# Designing a minibinder against an Erysipelotrichia flavin reductase like domain-containing protein

Target sequence: MLILLKPAIASDGKETNGLTIGWAGFGVLWRKPMATVYVHKTRYSKHIFDHAKYYSICFMDQEHKNQLGYFGRVSGRDENKMEKCGMTVNNQDVAPYFEESSVVILCKVMGKSDFDQKSVDENVYEWYQEEGVHSQYYGEIVKVLVKDYK

Starting binder: LRELTDEGVASKYPPLKKAYDKYGKGDKDKKLSKKEQKALKKVLQDMKEELSELMKKNGISFNIDGVETLSQFLAKAKVMDALIQMMRN

Folding the sequences together gives this model.
Amino acid sequence: MLILLKPAIASDGKETNGLTIGWAGFGVLWRKPMATVYVHKTRYSKHIFDHAKYYSICFMDQEHKNQLGYFGRVSGRDENKMEKCGMTVNNQDVAPYFEESSVVILCKVMGKSDFDQKSVDENVYEWYQEEGVHSQYYGEIVKVLVKDYK
Amino acid sequence: LRELTDEGVASKYPPLKKAYDKYGKGDKDKKLSKKEQKALKKVLQDMKEELSELMKKNGISFNIDGVETLSQFLAKAKVMDALIQMMRN
């Protein structure tokens, strides 16, 4: 099955890093248009998202499949994957993003929460007991960048 | 990469263009009338249907039921239009 991997990238002022996200939700919260991302507590880049003011969500096409495979497989804990992934970090806007993206969504962090294990369905509760919880990051959509296809 | 602007996306979708011409320089955060919301939700619903397979395969969801203001419609339309352009190219 062909899967579009989505790097989410942030900086806390000291380090720039990211991770592939499996889920993204687009809705409205606090009367603002939101892009919500979920980061499991075990992910290395979580500490960056916990202190970042902005993050990007990068949508990459199939020609970057190998670079995305590396990026999704390797922990930033174990390697400098931002440097080694073969993609170029652009720092010219409010959040870092990959220049090779087809779509970039720039988001202002408006809030963060962790799931309360007692407030989830029992099947999720059991999974969280074994695997640990996700944090939810609520980002107001402030800019959308698109590739020039011509 | 280039920024997809509110005006740029609005120009591509007639109901959104109409709302943008009426409110785009001022009260984008004003709650739209029910008639206006219905017209713009139809635009978003059509885009959501065009993206349905991409969304299913990639863990992407769009909730359009709570969208009430021009700014919210424009932001969601920009994201959806950007993904449609990506899918077509």

All structures and binding effects described here are computed predictions, not experimental measurements.

## Variant 1

Problem: How does the starting binder, the first baseline, respond to L1I+A75H, at its N-terminus and in helix 4?

Solution: The variant ranks lower. I1 keeps target Y97, L145 and V146 but loses E99 and K147, while H75 adds target I141 to P33. Branched isoleucine may fit the terminal site less well, though either replacement could be responsible.

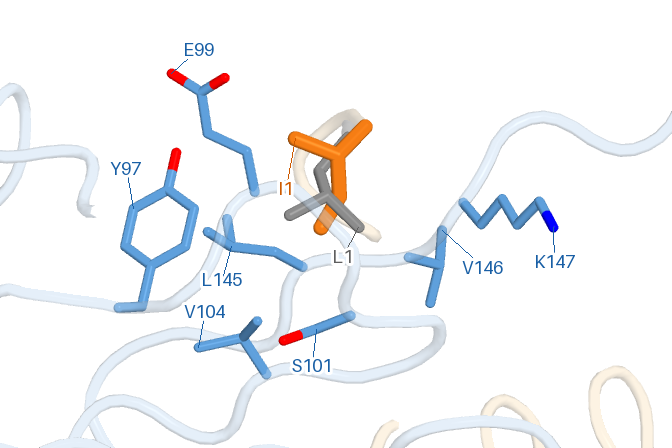
L1I beside target Y97, L145 and V146, with the old side chain gray, the new one orange and target residues blue. Dashes in these pictures mark polar contacts in a single prediction; the text counts only contacts that most of the models share.

## Variant 2

Problem: What follows from L54K+F62W, in helix 3 and strand 1?

Solution: Predicted affinity is lower. Charged K54 gives up leucine's hydrophobic contact with target L4. W62 lies against target F26, as phenylalanine does, so the larger ring finds no new partner.

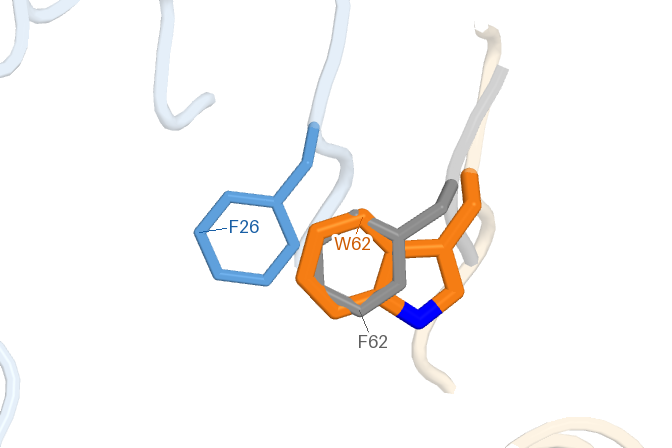
F62W beside target F26.

## Variant 3

Problem: How do the loop replacements L1M+V67A fare?

Solution: The calculation favors them, and both enter the baseline. M1 trades target E99 and K147 for S101, S102, V103 and V104, suggesting that a flexible, unbranched chain suits this partly hydrophobic patch. Position 67 only grazes target V28 before and after.

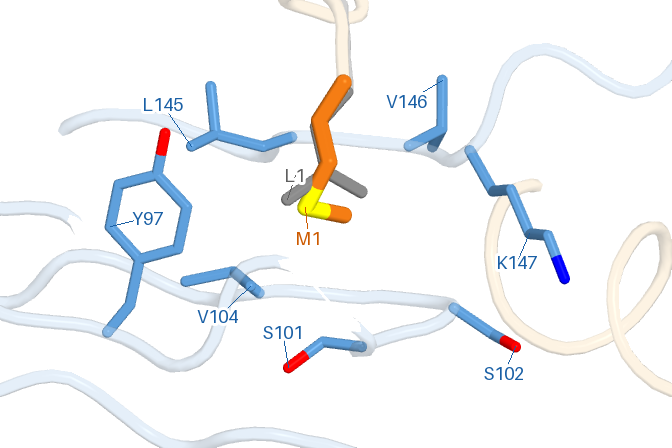
L1M among target Y97, S101, S102 and V104.

## Variant 4

Problem: What does F62W do alongside N89I at the C-terminus?

Solution: The pair is predicted to be harmful. Positions 62 and 89 keep target F26 and Y149, respectively, but binder I60 shifts from target F59 to K6. Tryptophan may disturb the strand, although it is never tested alone.

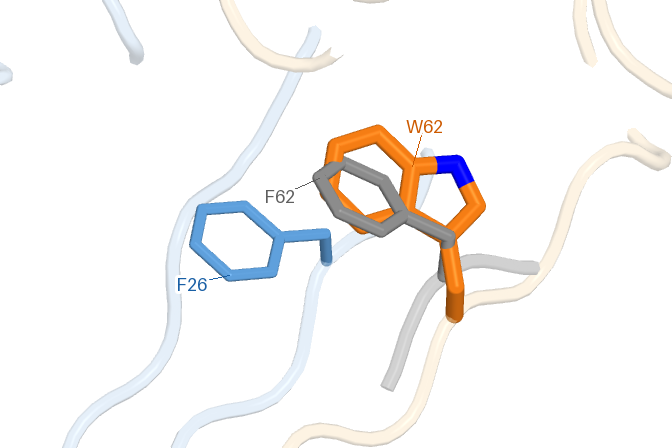
F62W next to target F26.

## Variant 5

Problem: How does G66T+Q72R, in a loop and helix 4, compare?

Solution: It ranks far lower. R72 adds packing against target K32 and P33 but brings positive charge close to target R31, where repulsion plausibly outweighs the gain. T66 has no stable partner, and binder N58 loses its hydrogen bonds to target L4 and K6.

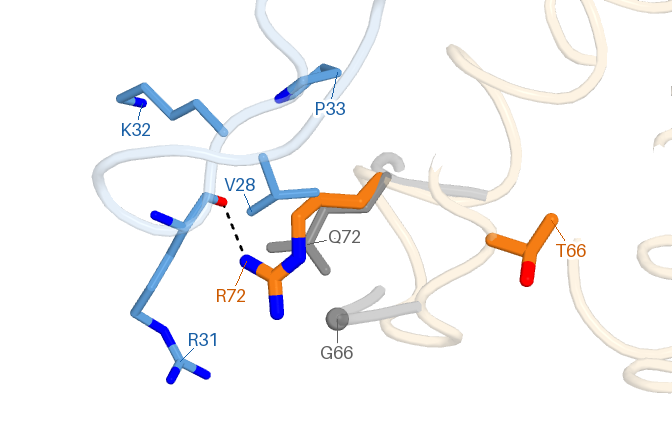
Q72R and G66T near target V28, R31, K32 and P33.

## Variant 6

Problem: What is the effect of M1R+D29P+S61D, in two loops and strand 1?

Solution: The predicted effect is strongly negative. R1 hydrogen-bonds to target E99, S101 and D148 but abandons S102, V103, V104 and V146, perhaps a poor exchange for hydrophobic packing. D61 preserves the strand's contacts, and position 29 has no lasting contact either way.

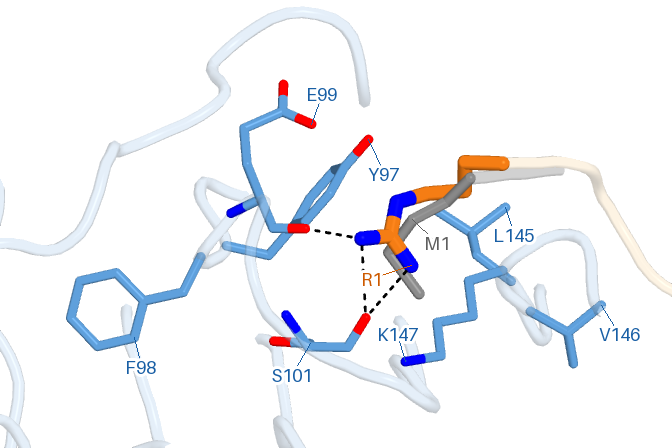
M1R near target Y97, E99, S101 and L145.

## Variant 7

Problem: What happens with R2V+I60W+F62K, near the N-terminus and in strand 1?

Solution: The calculation strongly disfavors it and finds no reliable binding arrangement. In the baseline, I60 and F62 both cover target F26, with I60 also meeting F59. Added bulk and charge could disrupt this hydrophobic cluster, but the new contacts are unknown.

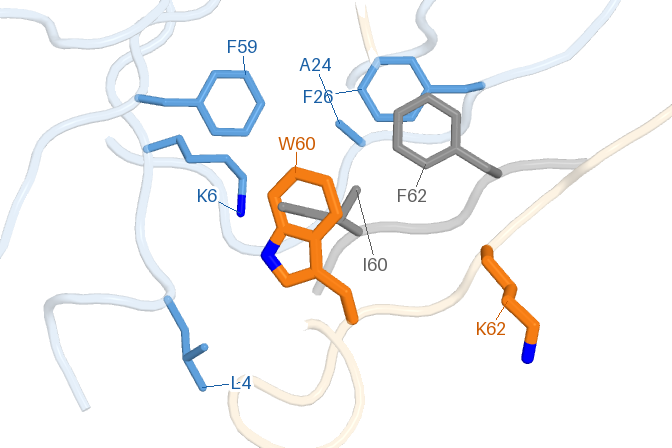
I60W and F62K with target F26 and F59.

## Variant 8

Problem: How does helix 4 take V79F+L83W+Q85M?

Solution: Predicted affinity is much lower. F79 loses target I141, W83 swaps target V103 for I3, and M85 merely brushes target V146. Binder N58 also detaches from target L4, suggesting that the large rings shift the fit.

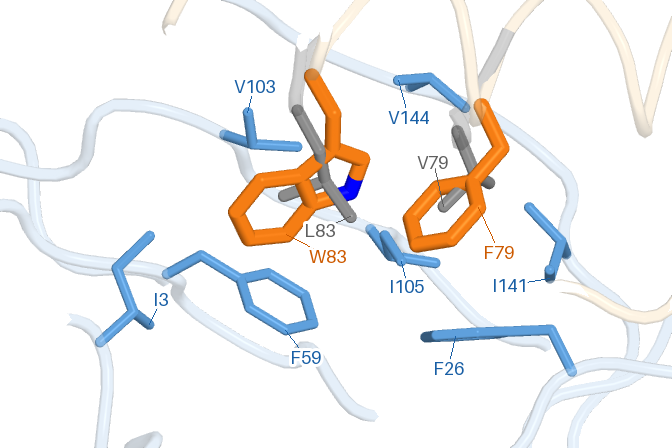
V79F and L83W among target I3, F26, F59 and I105.

## Variant 9

Problem: What comes of S61G+G66N+K76H, spanning strand 1, a loop and helix 4?

Solution: The set is predicted to be helpful and joins the baseline. G61 loses target W23 but retains backbone hydrogen bonds to A24 and F26, which require no side chain. N66 settles against target V28. H76 keeps lysine's contact with target G27, adding a hydrogen bond to its backbone and packing against F26. The individual contributions remain unresolved.

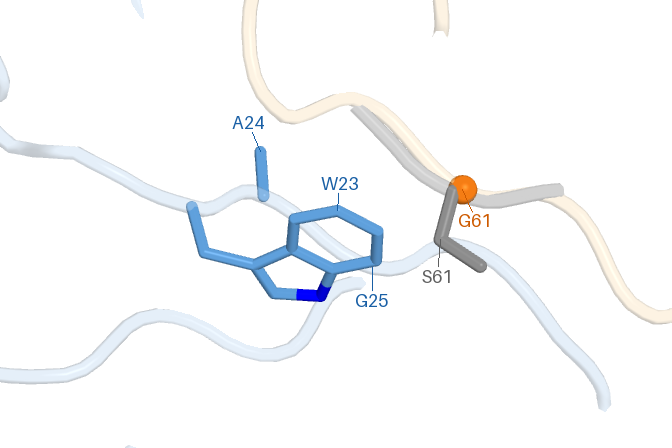
S61G beside target W23, A24 and G25.

## Variant 10

Problem: Where does A82V+L83I+Q85S, all in helix 4, rank?

Solution: It ranks far below the baseline. V82 adds target V144 and V146, but I83 loses target V103, and S85 has no stable partner. Valine and isoleucine branch close to the backbone, which may hinder both the helix and its fit.

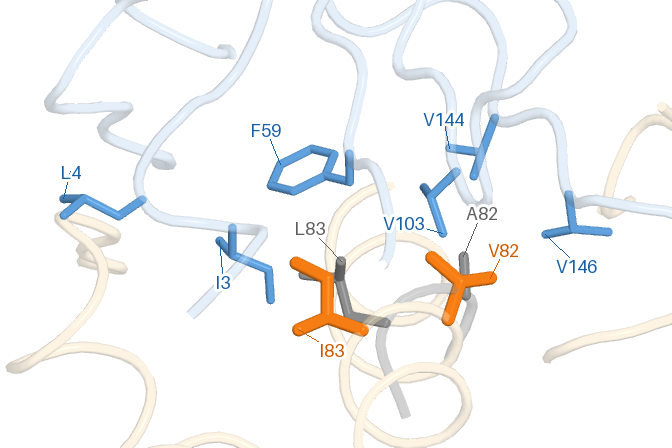
A82V and L83I near target F59, V103, V144 and V146.

## Variant 11

Problem: What does N63Q+E68Q, in strand 1 and the following loop, change?

Solution: It is predicted to be harmless, with no clear gain, so the baseline stays. Q63 still pairs with target F26 through the backbone, which likely explains the tolerance. Q68 loses only a marginal contact with target R31.

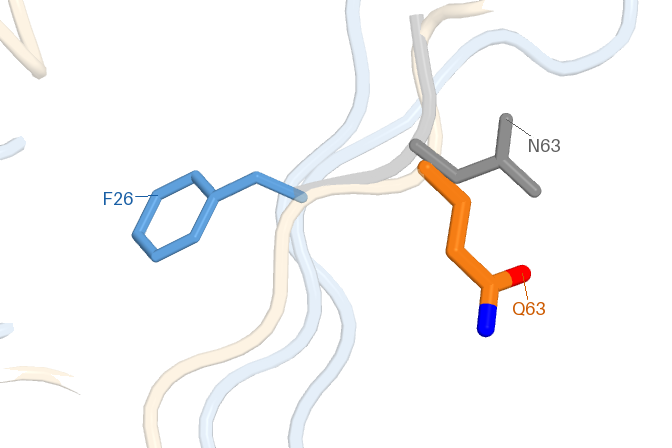
N63Q beside target F26.

## Variant 12

Problem: How does M1W+N58M+A67V, in two loops and helix 3, perform?

Solution: The calculation disfavors it. W1 gains target E99 and K147 but loses V103, while V67 meets target V28. M58 adds packing on target K6 and F59 but lacks asparagine's amide, forfeiting the hydrogen bond to target L4. The extra bulk apparently fails to compensate.

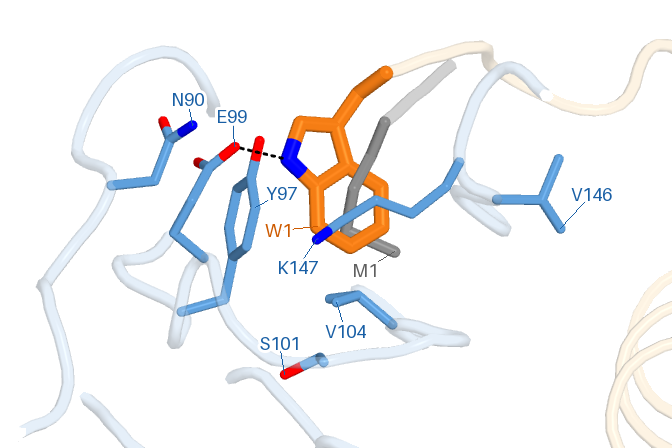
M1W among target Y97, E99, V104 and K147.

## Variant 13

Problem: What results from I60V+A82I, in strand 1 and helix 4?

Solution: The variant ranks much lower, with no dependable model of the complex. Shortening I60 might loosen its packing on target F26 and F59, while enlarging A82 might crowd target V103. Both ideas rest on baseline contacts alone.

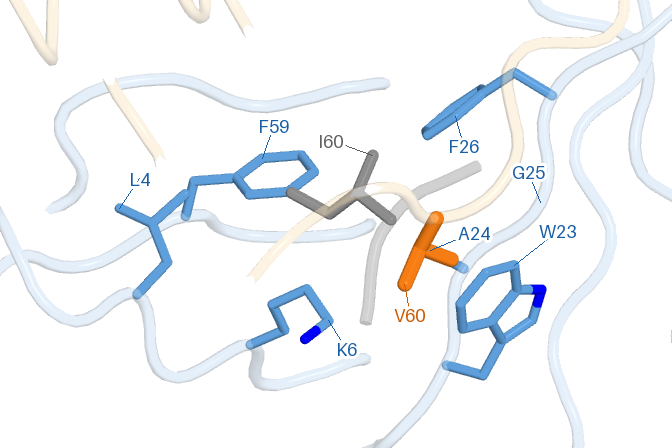
I60V near target F26 and F59, with the variant laid onto the baseline's pose.

## Variant 14

Problem: How does R2F+A75S+A82V, near the N-terminus and in helix 4, fare?

Solution: It is predicted to be very harmful. F2 keeps the backbone pairing with target V146 but, being uncharged, loses the salt bridge to D148. S75 loses target I141. V82 gains target V144 while neighboring binder L83 leaves V103, again suggesting crowding.

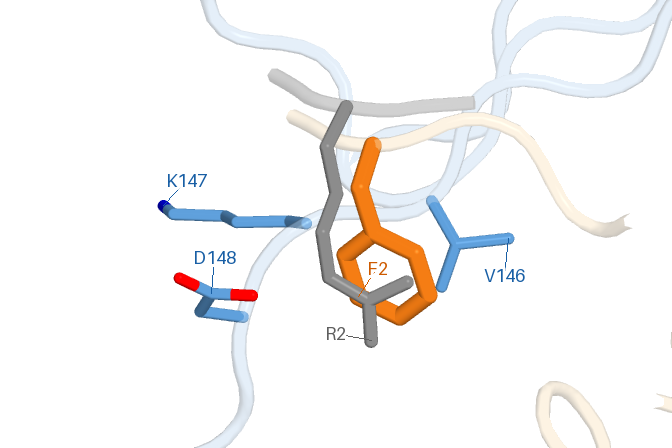
R2F beside target V146, K147 and D148.

## Variant 15

Problem: What is the effect of E3Y+L54W, in the N-terminal loop and helix 3?

Solution: Predicted affinity is about the same, and neither replacement is kept. Y3 retains target K143, adds L145 and hydrogen-bonds to D93, while W54 loses target L4. Gains and losses may cancel, or both positions may matter little.

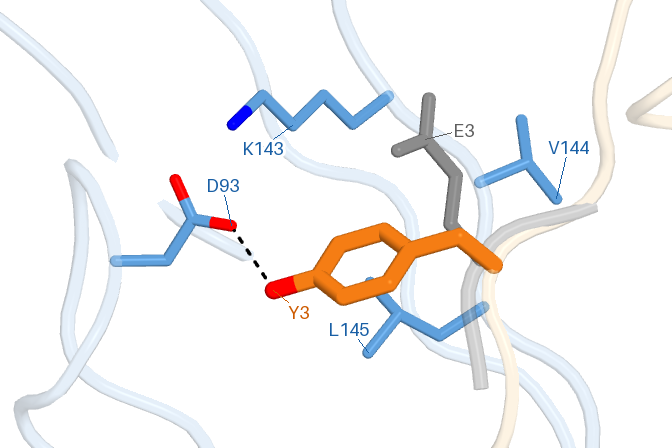
E3Y near target D93, K143 and L145.

## Variant 16

Problem: What follows when R2N, in the N-terminal loop, accompanies A82I?

Solution: The pair is strongly disfavored by the calculation. N2 retains only its backbone bond to target V146, losing the D148 salt bridge. I82 moves from target V103 to I105, I141 and V144, while binder V79 loses I141 and L83 loses V103. Isoleucine seems to displace its neighbors.

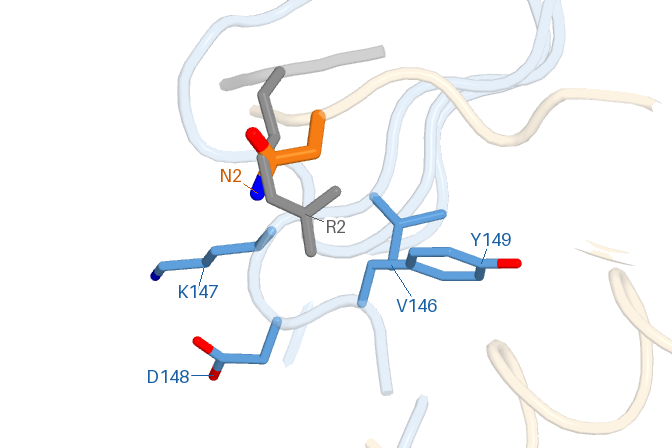
R2N beside target V146 and D148.

## Variant 17

Problem: How does N58Q+A75N+H76S, in helices 3 and 4, compare?

Solution: The predicted effect is large and negative. Q58 adds hydrogen bonds to the backbone of target M1 and I3 but stops packing on L4. N75 loses target I141, and S76, probably too short, loses target F26 and G27.

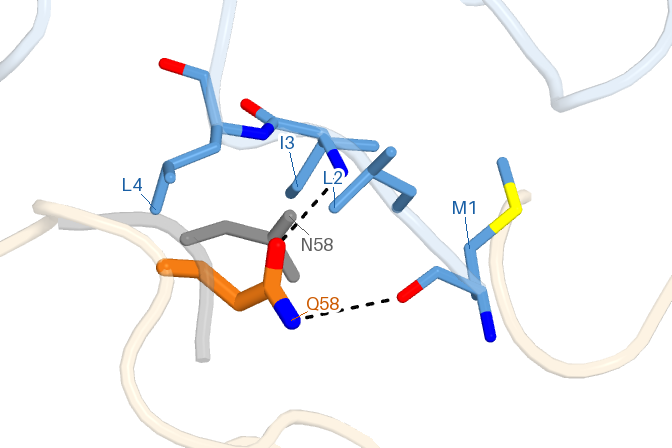
N58Q beside target M1, I3 and L4.

## Variant 18

Problem: What does E68D+H76Y, in a loop and helix 4, do?

Solution: It ranks lower. D68 forms a salt bridge with target R31, and Y76 keeps histidine's contacts while reaching target P33, M34 and I141. Elsewhere, binder D29, N66 and V79 lose target R31, V28 and I141, respectively. These mixed changes do not clearly explain the outcome.

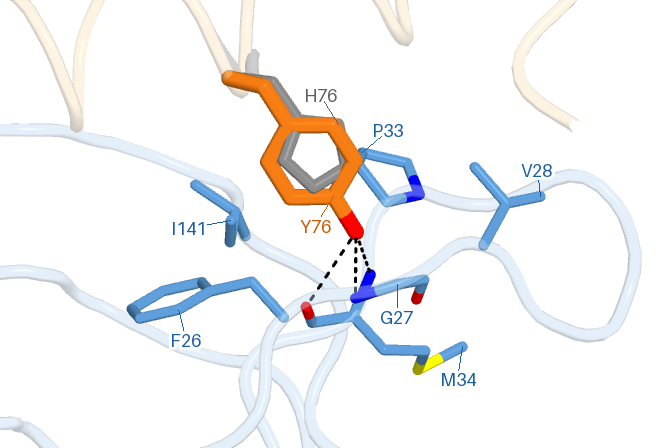
H76Y among target F26, G27, P33, M34 and I141.

## What the target wants

The best design is variant 9, carrying L1M+S61G+G66N+V67A+K76H. It ranks far above the start, with a confidently predicted interface.

Final binder: MRELTDEGVASKYPPLKKAYDKYGKGDKDKKLSKKEQKALKKVLQDMKEELSELMKKNGIGFNIDNAETLSQFLAHAKVMDALIQMMRN

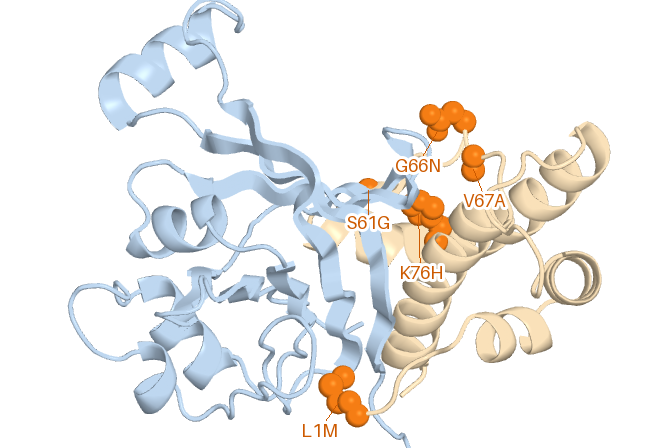
The final complex, with the target pale blue, the binder pale orange and side chains that differ from the start as orange spheres.

Because replacements always come in groups, preferences at single positions are inferences. At the binder's N-terminus, the predictions favor flexible, hydrophobic M1 against target Y97, V103 and V104, and positive R2 beside target D148. Binder R2 and L4 pair through their backbones with target V146 and V144.

In the middle, they favor the short amide of binder N58 at target L4, and hydrophobic I60 and F62 over target F26. Binder positions 59, 61 and 63 pair with target A24 and F26 through the backbone, and N66 meets target V28.

Along helix 4, they favor neutral Q72 near target R31, a modest polar ring at 76 beside target F26 and G27, and small alanines at 75 and 82. Aliphatic V79 and L83, with the untested M86, cover target F26, F59, V103 and I105.

The predictions argue against positive charge at binder 72, removing it at 2, resizing 60 or 62, and aromatic bulk at 79 and 83. Every variant enlarging A82 ranks far lower. Extra contacts alone do not ensure higher predicted affinity, particularly when neighboring residues lose theirs.